Biochemist: The target is the addiction module toxin RelE from Bacteroidota: MSYKIETIPVFDKQVKKLSKKHTSFKDDLTELALSLNEVPTQGIPLGNDCYKIRMAITSKGKGKSKGARLITHIYFSGEIIYMLYVFDKSEIENISPKKIKELLSYISR

The starting binder is a nanobody, numbered sequentially along its chain: QVQLVESGGGLVQAGGSLRLSCGASGTSASIDYFGWYRQASGKQRELVASILLSGRTNYADSVKGRFTISRDNAKNTVYLQMNSLKPEDTAVYYCKAAIFSRGVYEPYWGQGTQVTVSS

Co-folded model of the target and the binder:
């Protein structure tokens, strides 16, 4: 059973920003989304059914450790993966628990 | 509602060629992903080839060098050129499309087209 993937406006803004910077970014994100559709729980758990997933930015040529980080929230009973945030590791070291709670507040359920 | 219609299947002798087409209708959005999948009788559906909006492609090892995926973004259509066909290529071929639009990722499937390769 495939999980539905949804985003929030904050995530969409970040995708637009990173896609302008990195020519491969939309392709890289699309490939990860297809992977999540089949395997919804990936990455390091952050609490509140949120996960942090490493993603390569292929046009950077640096691999996953120096690429992007994707923050997901999994709504298991509804079989939905929310893509909450994405950032370039080189610009932001990590994301705070306070920011995660803020991002979760955009989910309507 | 997005609809996918496959065409170009049929019966062909081993060593022959077919070209499959799949058109997407019911959307003005760009299709972020097209994939061709196949399912032989009694087997699991498997990825044959895929192509992203940028043109990035991926192929199953069993078809590399024989099959070519391409797309026409203006027509929202994906193609699979199948050369040097073998009996083991016999299957129902399915088109998959995925759209990342309006905060939703939505996959869509065609109904399939039969390809039969006789020896």
């Amino acid at each position: 059973m495939s999980y539905k993937i949804e985003t929030i406006p904050v995530f969409d803004k970040q995708v637009k920003k990173l896609s302008k910077k990195h020519t491969s970014f939309k392709d890289d994100l699309t490939e990860l989304a297809l992977s999540l559709n089949e395997v919804p729980t990936q990455g390091i758990p952050l609490g509140n059914d949120c996960y942090k997933i490493r993603m390569a930015i292929t046009s950077k040529g640096k691999g996953k450790s120096k690429g992007a980080r994707l923050i997901t929230h999994i709504y298991f009973s509804g079989e939905i993966i929310y893509m909450l945030y994405v950032f370039d590791k080189s610009e932001i070291e990590n994301i705070s628990p306070k920011k995660i709670k803020e991002l979760l507040s955009y989910i309507s359920r | 509602q997005v609809q996918l219609v496959e065409s170009g299947g049929g019966l062909v002798q081993a060593g022959g060629s077919l070209r499959l087409s799949c058109g997407a209708s019911g959307t003005s959005a760009s299709i972020d992903y097209f994939g061709w999948y196949r399912q032989a009788s009694g087997k699991q559906r498997e990825l044959v080839a895929s192509i992203l909006l940028s043109g990035r492609t991926n192929y199953a090892d069993s078809v590399k060098g024989r099959f070519t995926i391409s797309r026409d973004n203006a027509k929202n259509t994906v193609y699979l050129q199948m050369n040097s066909l073998k009996p083991e290529d016999t299957a129902v071929y399915y088109c998959k499309a995925a759209i990342f639009s309006r905060g939703v990722y939505e996959p869509y499937w065609g109904q399939g087209t039969q390809v039969t390769v006789s020896s």

Structural biologist: All structures and binding outcomes here are predicted from modeled complexes, not measured.

Biochemist: What does the first step, arginine 56 to leucine in the binder's CDR2, do?

Structural biologist: It underperforms the starting design in silico. Arg56 forms salt bridges with the target's Asp27, Asp28 and Glu31. The variant cannot be placed reliably, but losing a positive charge beside that acidic patch is the likely cost.

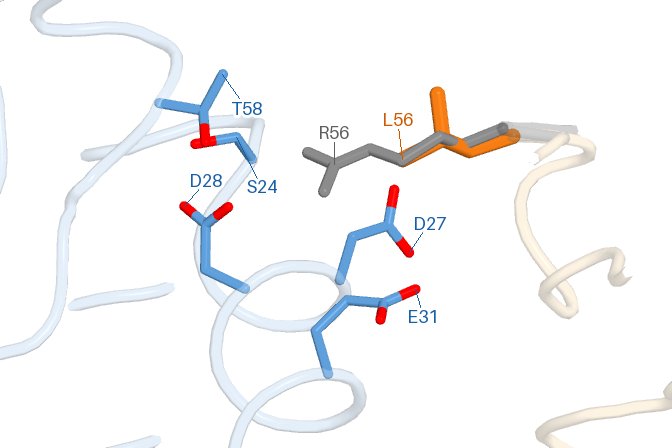
Arginine 56 to leucine near target Ser24, Asp27, Asp28, Glu31 and Thr58, with the old side chain gray, the new orange and the target blue. Throughout, dashed lines are the polar contacts of just the one model drawn; the text follows the consensus of the predictions, so the two can differ.

Biochemist: And tyrosine 105 to tryptophan with proline 107 to aspartate, in CDR3?

Structural biologist: The pair ranks better and becomes the parent, the design to build on and compare against. Trp105 keeps the backbone hydrogen bond and packing with target Ile5, but its larger ring meets Thr30 and Ala33 instead of Leu34 and Asn37. Asp107 only grazes target Asn37. Elsewhere, binder Asp32 gains a salt bridge to Lys26, while Arg56 loses target Asp27. Neither substitution can be credited alone.

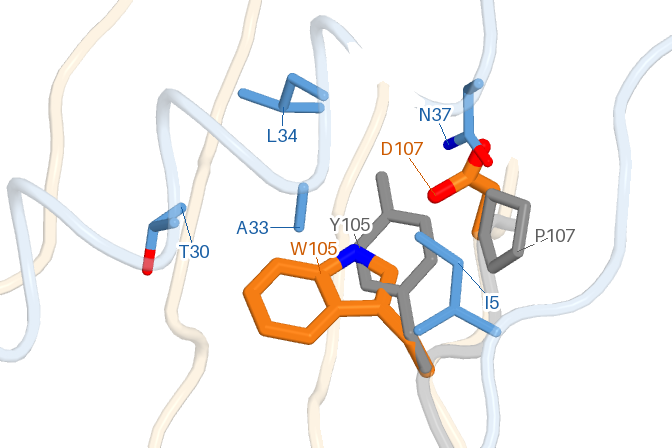
Tyrosine 105 to tryptophan and proline 107 to aspartate, with target Ile5, Thr30, Ala33, Leu34 and Asn37.

Biochemist: Aspartate 32 to serine in CDR1, with arginine 56 to isoleucine?

Structural biologist: That ranks worse. Both positions become neutral, giving up salt bridges to target Lys26, Asp28 and Glu31 for glancing contacts.

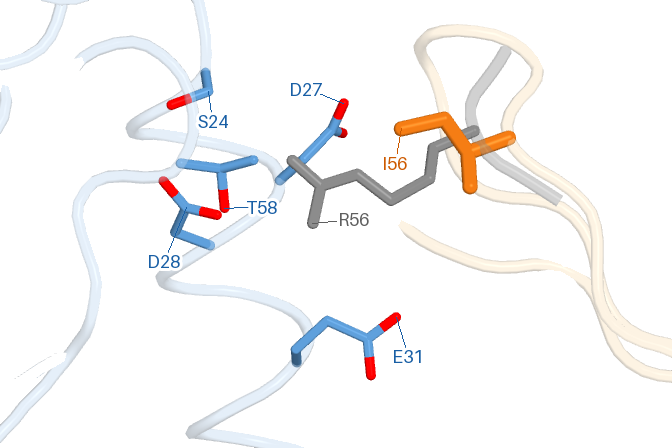
Arginine 56 to isoleucine, with target Asp27, Asp28 and Glu31.

Biochemist: What about leucine 52 to isoleucine?

Structural biologist: It underperforms the parent. This CDR2 residue still lies against target Asp27 and Thr30 but loses Glu31, perhaps because isoleucine branches closer to the backbone. The salt bridge to target Lys26 also disappears.

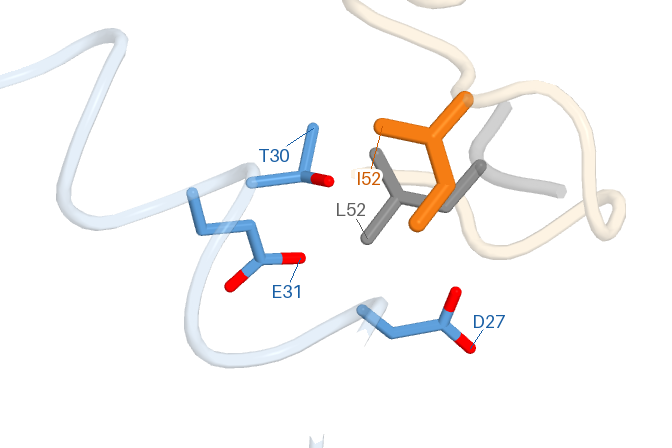
Leucine 52 to isoleucine, with target Asp27, Thr30 and Glu31.

Biochemist: Tyrosine 33 to aspartate, plus leucine 52 to arginine?

Structural biologist: The design ranks far worse, with no dependable binding geometry. In the parent, Tyr33 covers target Leu34 and Leu52 rests on the same helix. Charged replacements probably suit that packing poorly.

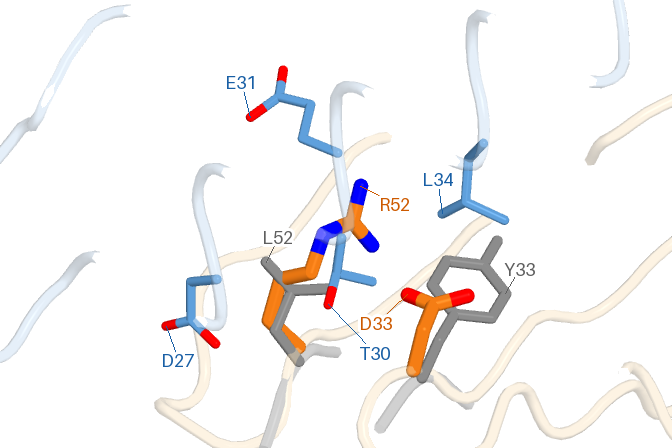
Leucine 52 to arginine and tyrosine 33 to aspartate, with target Asp27, Thr30, Glu31 and Leu34.

Biochemist: How do serine 54 to leucine and glycine 103 to serine fare?

Structural biologist: Together they outperform the parent in silico, and both are kept. Leu54 packs against target Ser24 and Asp27, and the backbones of binder residues 53 and 54 now bond to Asp27 in place of the old serine. Ser103 retains glycine's backbone pairing with target Thr7 and adds a hydroxyl that hydrogen bonds to Asp12. Either site could supply the gain.

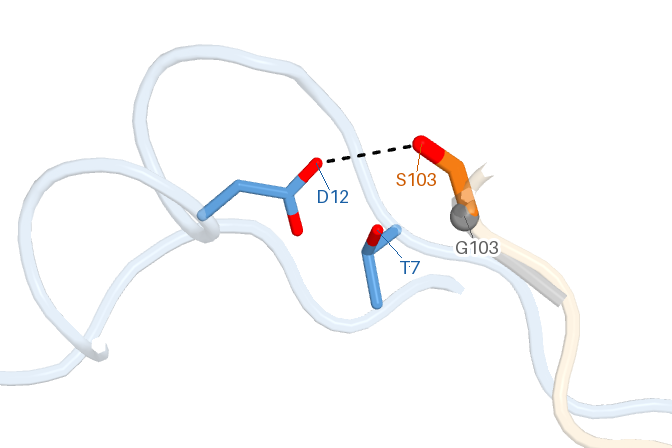
Glycine 103 to serine, with target Thr7 and Asp12.

Biochemist: Alanine 98 to leucine, in CDR3?

Structural biologist: This step ranks better, giving a new parent. Alanine makes no lasting contact, whereas leucine reaches target Leu34, so added hydrophobic packing is the likely benefit. Binder Trp105 also picks up Leu29 and Met83, and Ser103 gains another hydrogen bond to target Thr7.

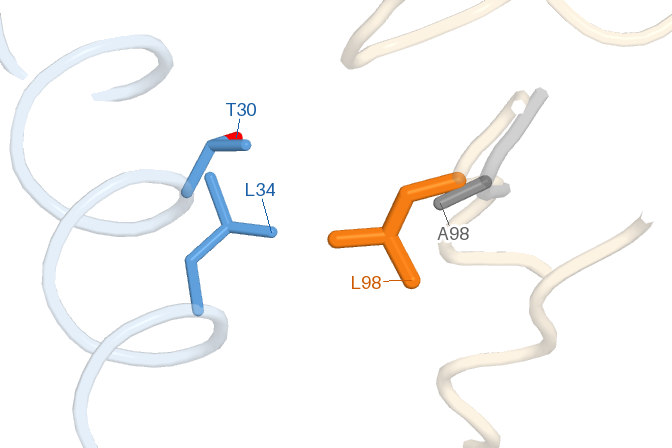
Alanine 98 to leucine, with target Thr30 and Leu34.

Biochemist: Lysine 96 to arginine and aspartate 107 to tyrosine?

Structural biologist: The ranking is about level, so the parent stays. Both old residues hardly reach the target. Arg96 now bonds to target Asn37 and Glu38, and Tyr107 contacts target Ile5, Ala33, Leu34 and Asn37, although Ser103 loses its extra Thr7 bond. The contacts don't explain why this broader interface brings no gain.

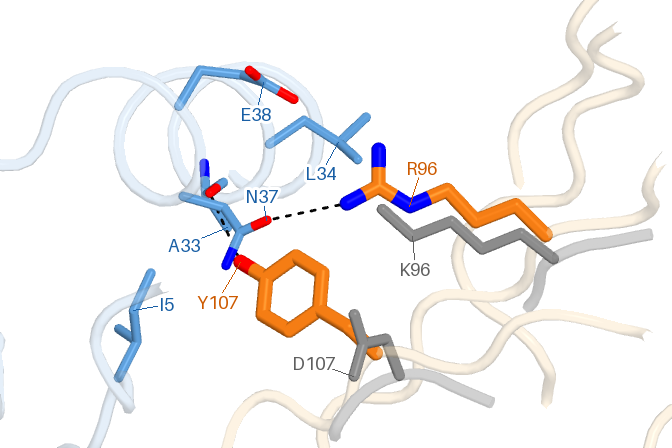
Aspartate 107 to tyrosine and lysine 96 to arginine, with target Ile5, Ala33, Leu34, Asn37 and Glu38.

Biochemist: What happens with leucine 52 to arginine and arginine 56 to glutamine?

Structural biologist: They underperform in silico. Arg52 forms a salt bridge with target Glu31, but Gln56 loses those to Asp28 and Glu31. A charge at binder position 52 apparently cannot replace the parent's leucine and arginine arrangement.

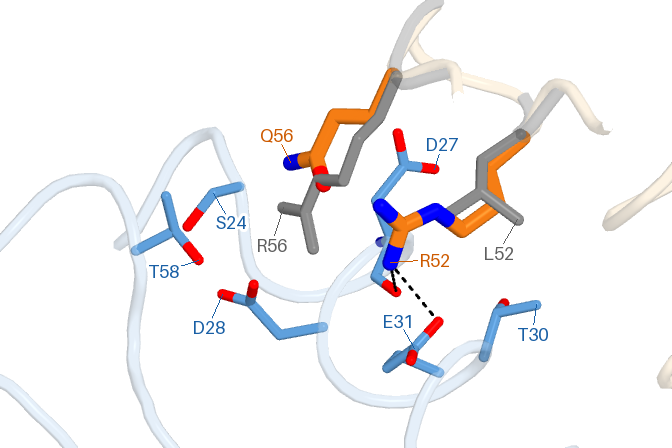
Arginine 56 to glutamine and leucine 52 to arginine, with target Asp27, Asp28, Thr30 and Glu31.

Biochemist: Take leucine 52 to serine, leucine 54 to histidine, lysine 96 to isoleucine and leucine 98 to alanine.

Structural biologist: That set ranks far worse and yields no trustworthy complex. It removes leucines that cover target Ser24, Asp27, Glu31 and Leu34, so lost packing along the helix is a plausible cause.

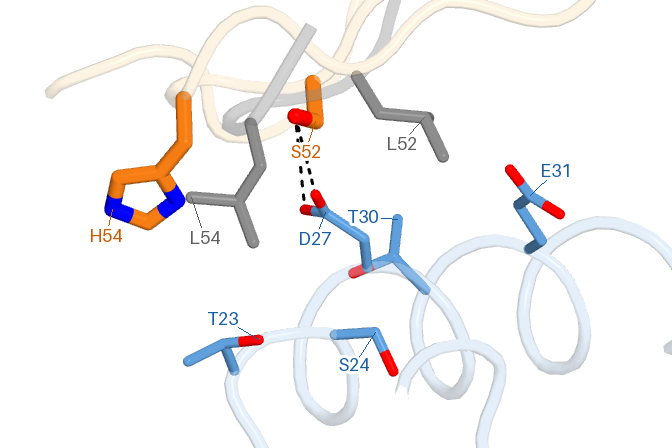
Leucine 54 to histidine and leucine 52 to serine, with target Ser24, Asp27, Thr30 and Glu31.

Biochemist: And serine 28 to threonine, aspartate 32 to asparagine, asparagine 58 to lysine and glutamate 106 to threonine?

Structural biologist: These outperform the parent, and all carry forward. Asn32 settles against target Thr30, which the parent's Asp32 only brushes. Lys58 adds a salt bridge to target Glu31 from a previously idle position. Binder residues 28 and 106 make no stable contact before or after. A more positive binder may suit this acidic surface, but the individual effects aren't separated.

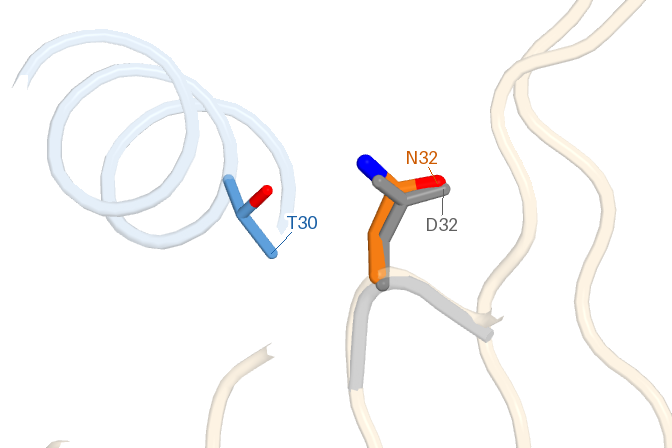
Aspartate 32 to asparagine, with target Thr30.

Biochemist: Asparagine 32 to serine with tryptophan 105 to phenylalanine?

Structural biologist: The result ranks worse. Ser32 still meets target Thr30, while Phe105 loses that residue and keeps tryptophan's other partners. That suggests the smaller ring fills the site less well, though serine may contribute.

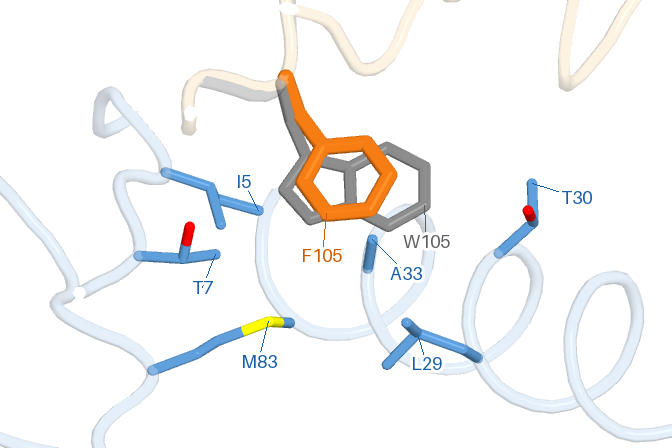
Tryptophan 105 to phenylalanine, with target Ile5, Leu29, Thr30, Ala33 and Met83.

Biochemist: Arginine 56 to lysine?

Structural biologist: It roughly ties with the parent, which is retained. Lysine keeps the salt bridge to target Glu31 while losing Asp27 and Asp28. Positive charge near Glu31 seems to matter more than arginine's additional contacts.

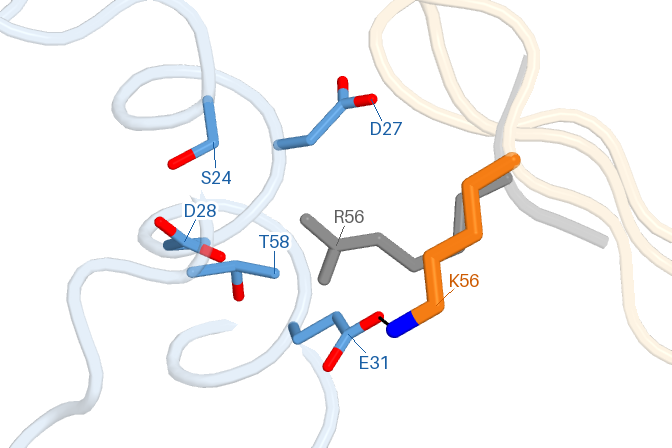
Arginine 56 to lysine, with target Asp27, Asp28 and Glu31.

Biochemist: How about asparagine 32 to tyrosine and serine 103 to threonine?

Structural biologist: They underperform by a wide margin. Tyr32 packs against target Lys26 instead of Thr30, which binder Trp105 also loses. Thr103 keeps the backbone pairing with target Thr7 but, despite its hydroxyl, no longer bonds to Asp12. Extra bulk at either position may be responsible.

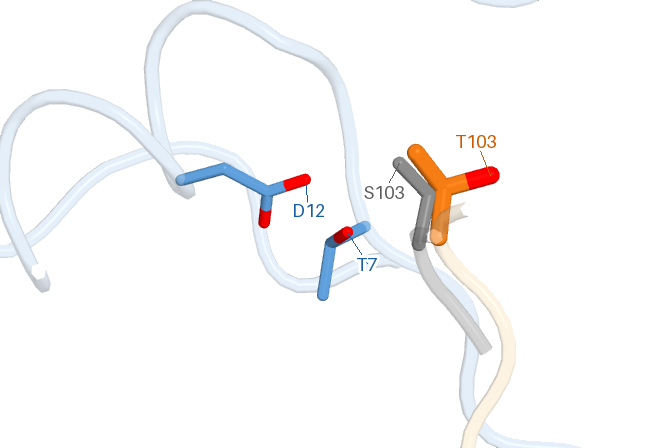
Serine 103 to threonine, with target Thr7 and Asp12.

Biochemist: Arginine 56 to serine, phenylalanine 100 to leucine, serine 103 to asparagine and tryptophan 105 to phenylalanine?

Structural biologist: This combination ranks far worse. On the target, Ser56 lets go of the acidic patch, Leu100 scarcely reaches Thr7 where phenylalanine packs, Asn103 misses Asp12, and Phe105 loses Thr30. The losses probably add up.

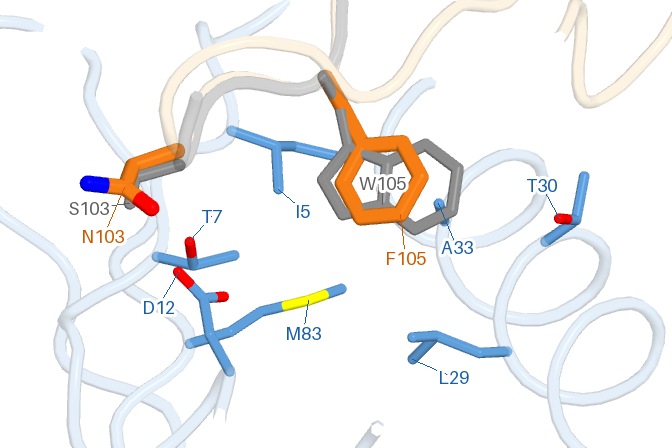
Tryptophan 105 to phenylalanine and serine 103 to asparagine, with target Ile5, Thr7, Asp12 and Thr30.

Biochemist: What of asparagine 32 to leucine, leucine 52 to tyrosine, leucine 54 to tyrosine and valine 104 to leucine?

Structural biologist: In silico, they underperform. Tyr52 adds target Thr30 and Leu34, Tyr54 trades target Ser24 for Lys26, and Leu104 packs against target Lys4 and Glu6. However, Leu32 barely reaches target Thr30, and Ser103 loses a bond to target Thr7. These mixed changes offer no clear cause.

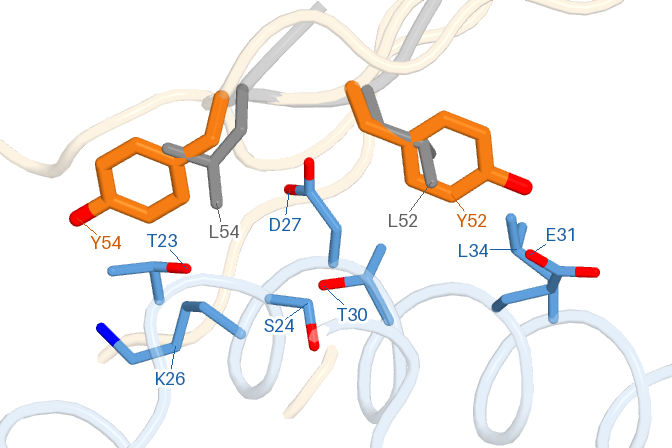
Leucine 52 to tyrosine and leucine 54 to tyrosine, with target Ser24, Lys26, Asp27, Thr30, Glu31 and Leu34.

Biochemist: Glycine 55 to arginine, in CDR2?

Structural biologist: The ranking hardly moves, and glycine stays. Either residue only skims target Asp27, so the new charge appears to find no partner.

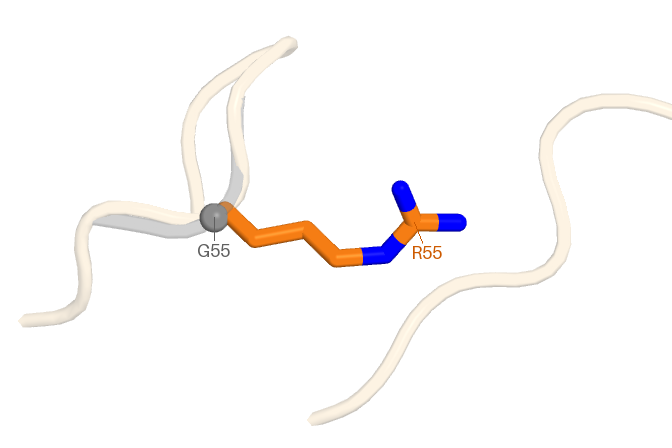
Glycine 55 to arginine, with no target residue close enough to draw.

Biochemist: Asparagine 32 to glycine, leucine 53 to serine, lysine 58 to leucine and serine 103 to lysine?

Structural biologist: That ranks far worse than the parent. Gly32 loosens the contact with target Thr30, and Leu58 forfeits the salt bridge to target Glu31. Ser53 adds a hydrogen bond to target Asp27, and Lys103 swaps the hydrogen bond to target Asp12 for a salt bridge, but these evidently don't compensate.

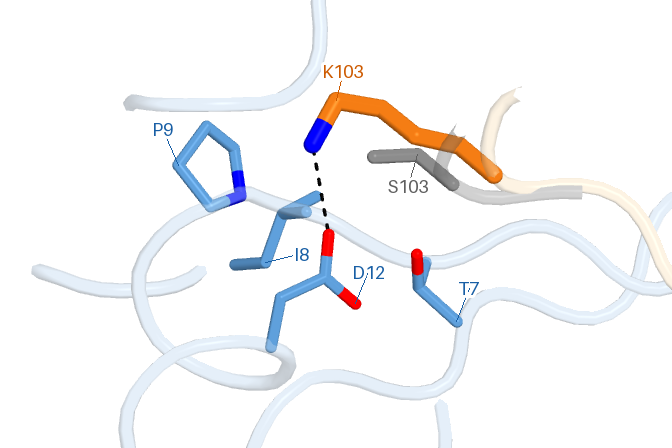
Serine 103 to lysine, with target Thr7, Ile8, Pro9 and Asp12.

Biochemist: Which design is best overall?

Structural biologist: The one that acquires Thr28, Asn32, Leu54, Lys58, Leu98, Ser103, Trp105, Thr106 and Asp107. It ranks far better than the start, with a confidently predicted interface: QVQLVESGGGLVQAGGSLRLSCGASGTTASINYFGWYRQASGKQRELVASILLLGRTKYADSVKGRFTISRDNAKNTVYLQMNSLKPEDTAVYYCKALIFSRSVWTDYWGQGTQVTVSS

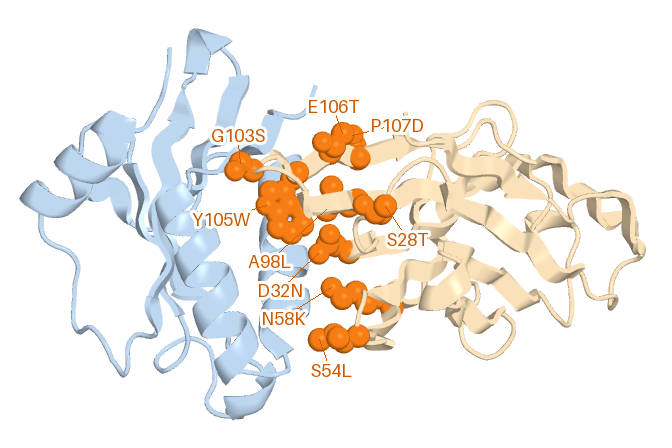
The final complex, with the target pale blue, the binder pale orange and side chains that differ from the start as orange spheres.

Biochemist: So what does this target want from a binder?

Structural biologist: The predictions favor a CDR3 whose backbone pairs with target Ile5 and Thr7. It carries a small serine at 103 bonding to target Asp12, phenylalanine at 100 over Thr7, and tryptophan at 105 between the target's strands and helix.

Along that helix, they favor binder leucines at 52 and 54 against Asp27, asparagine at 32 against Thr30, and tyrosine at 33 with leucine at 98 over Leu34. Target Glu31 is best matched by arginine or lysine at binder position 56, probably helped by lysine at 58.

They disfavor neutral residues at 56, replacing Leu52, shrinking Trp105 and enlarging Ser103, though the last two rest only on combined substitutions. Extra contacts or positive charge alone don't ensure better predicted binding.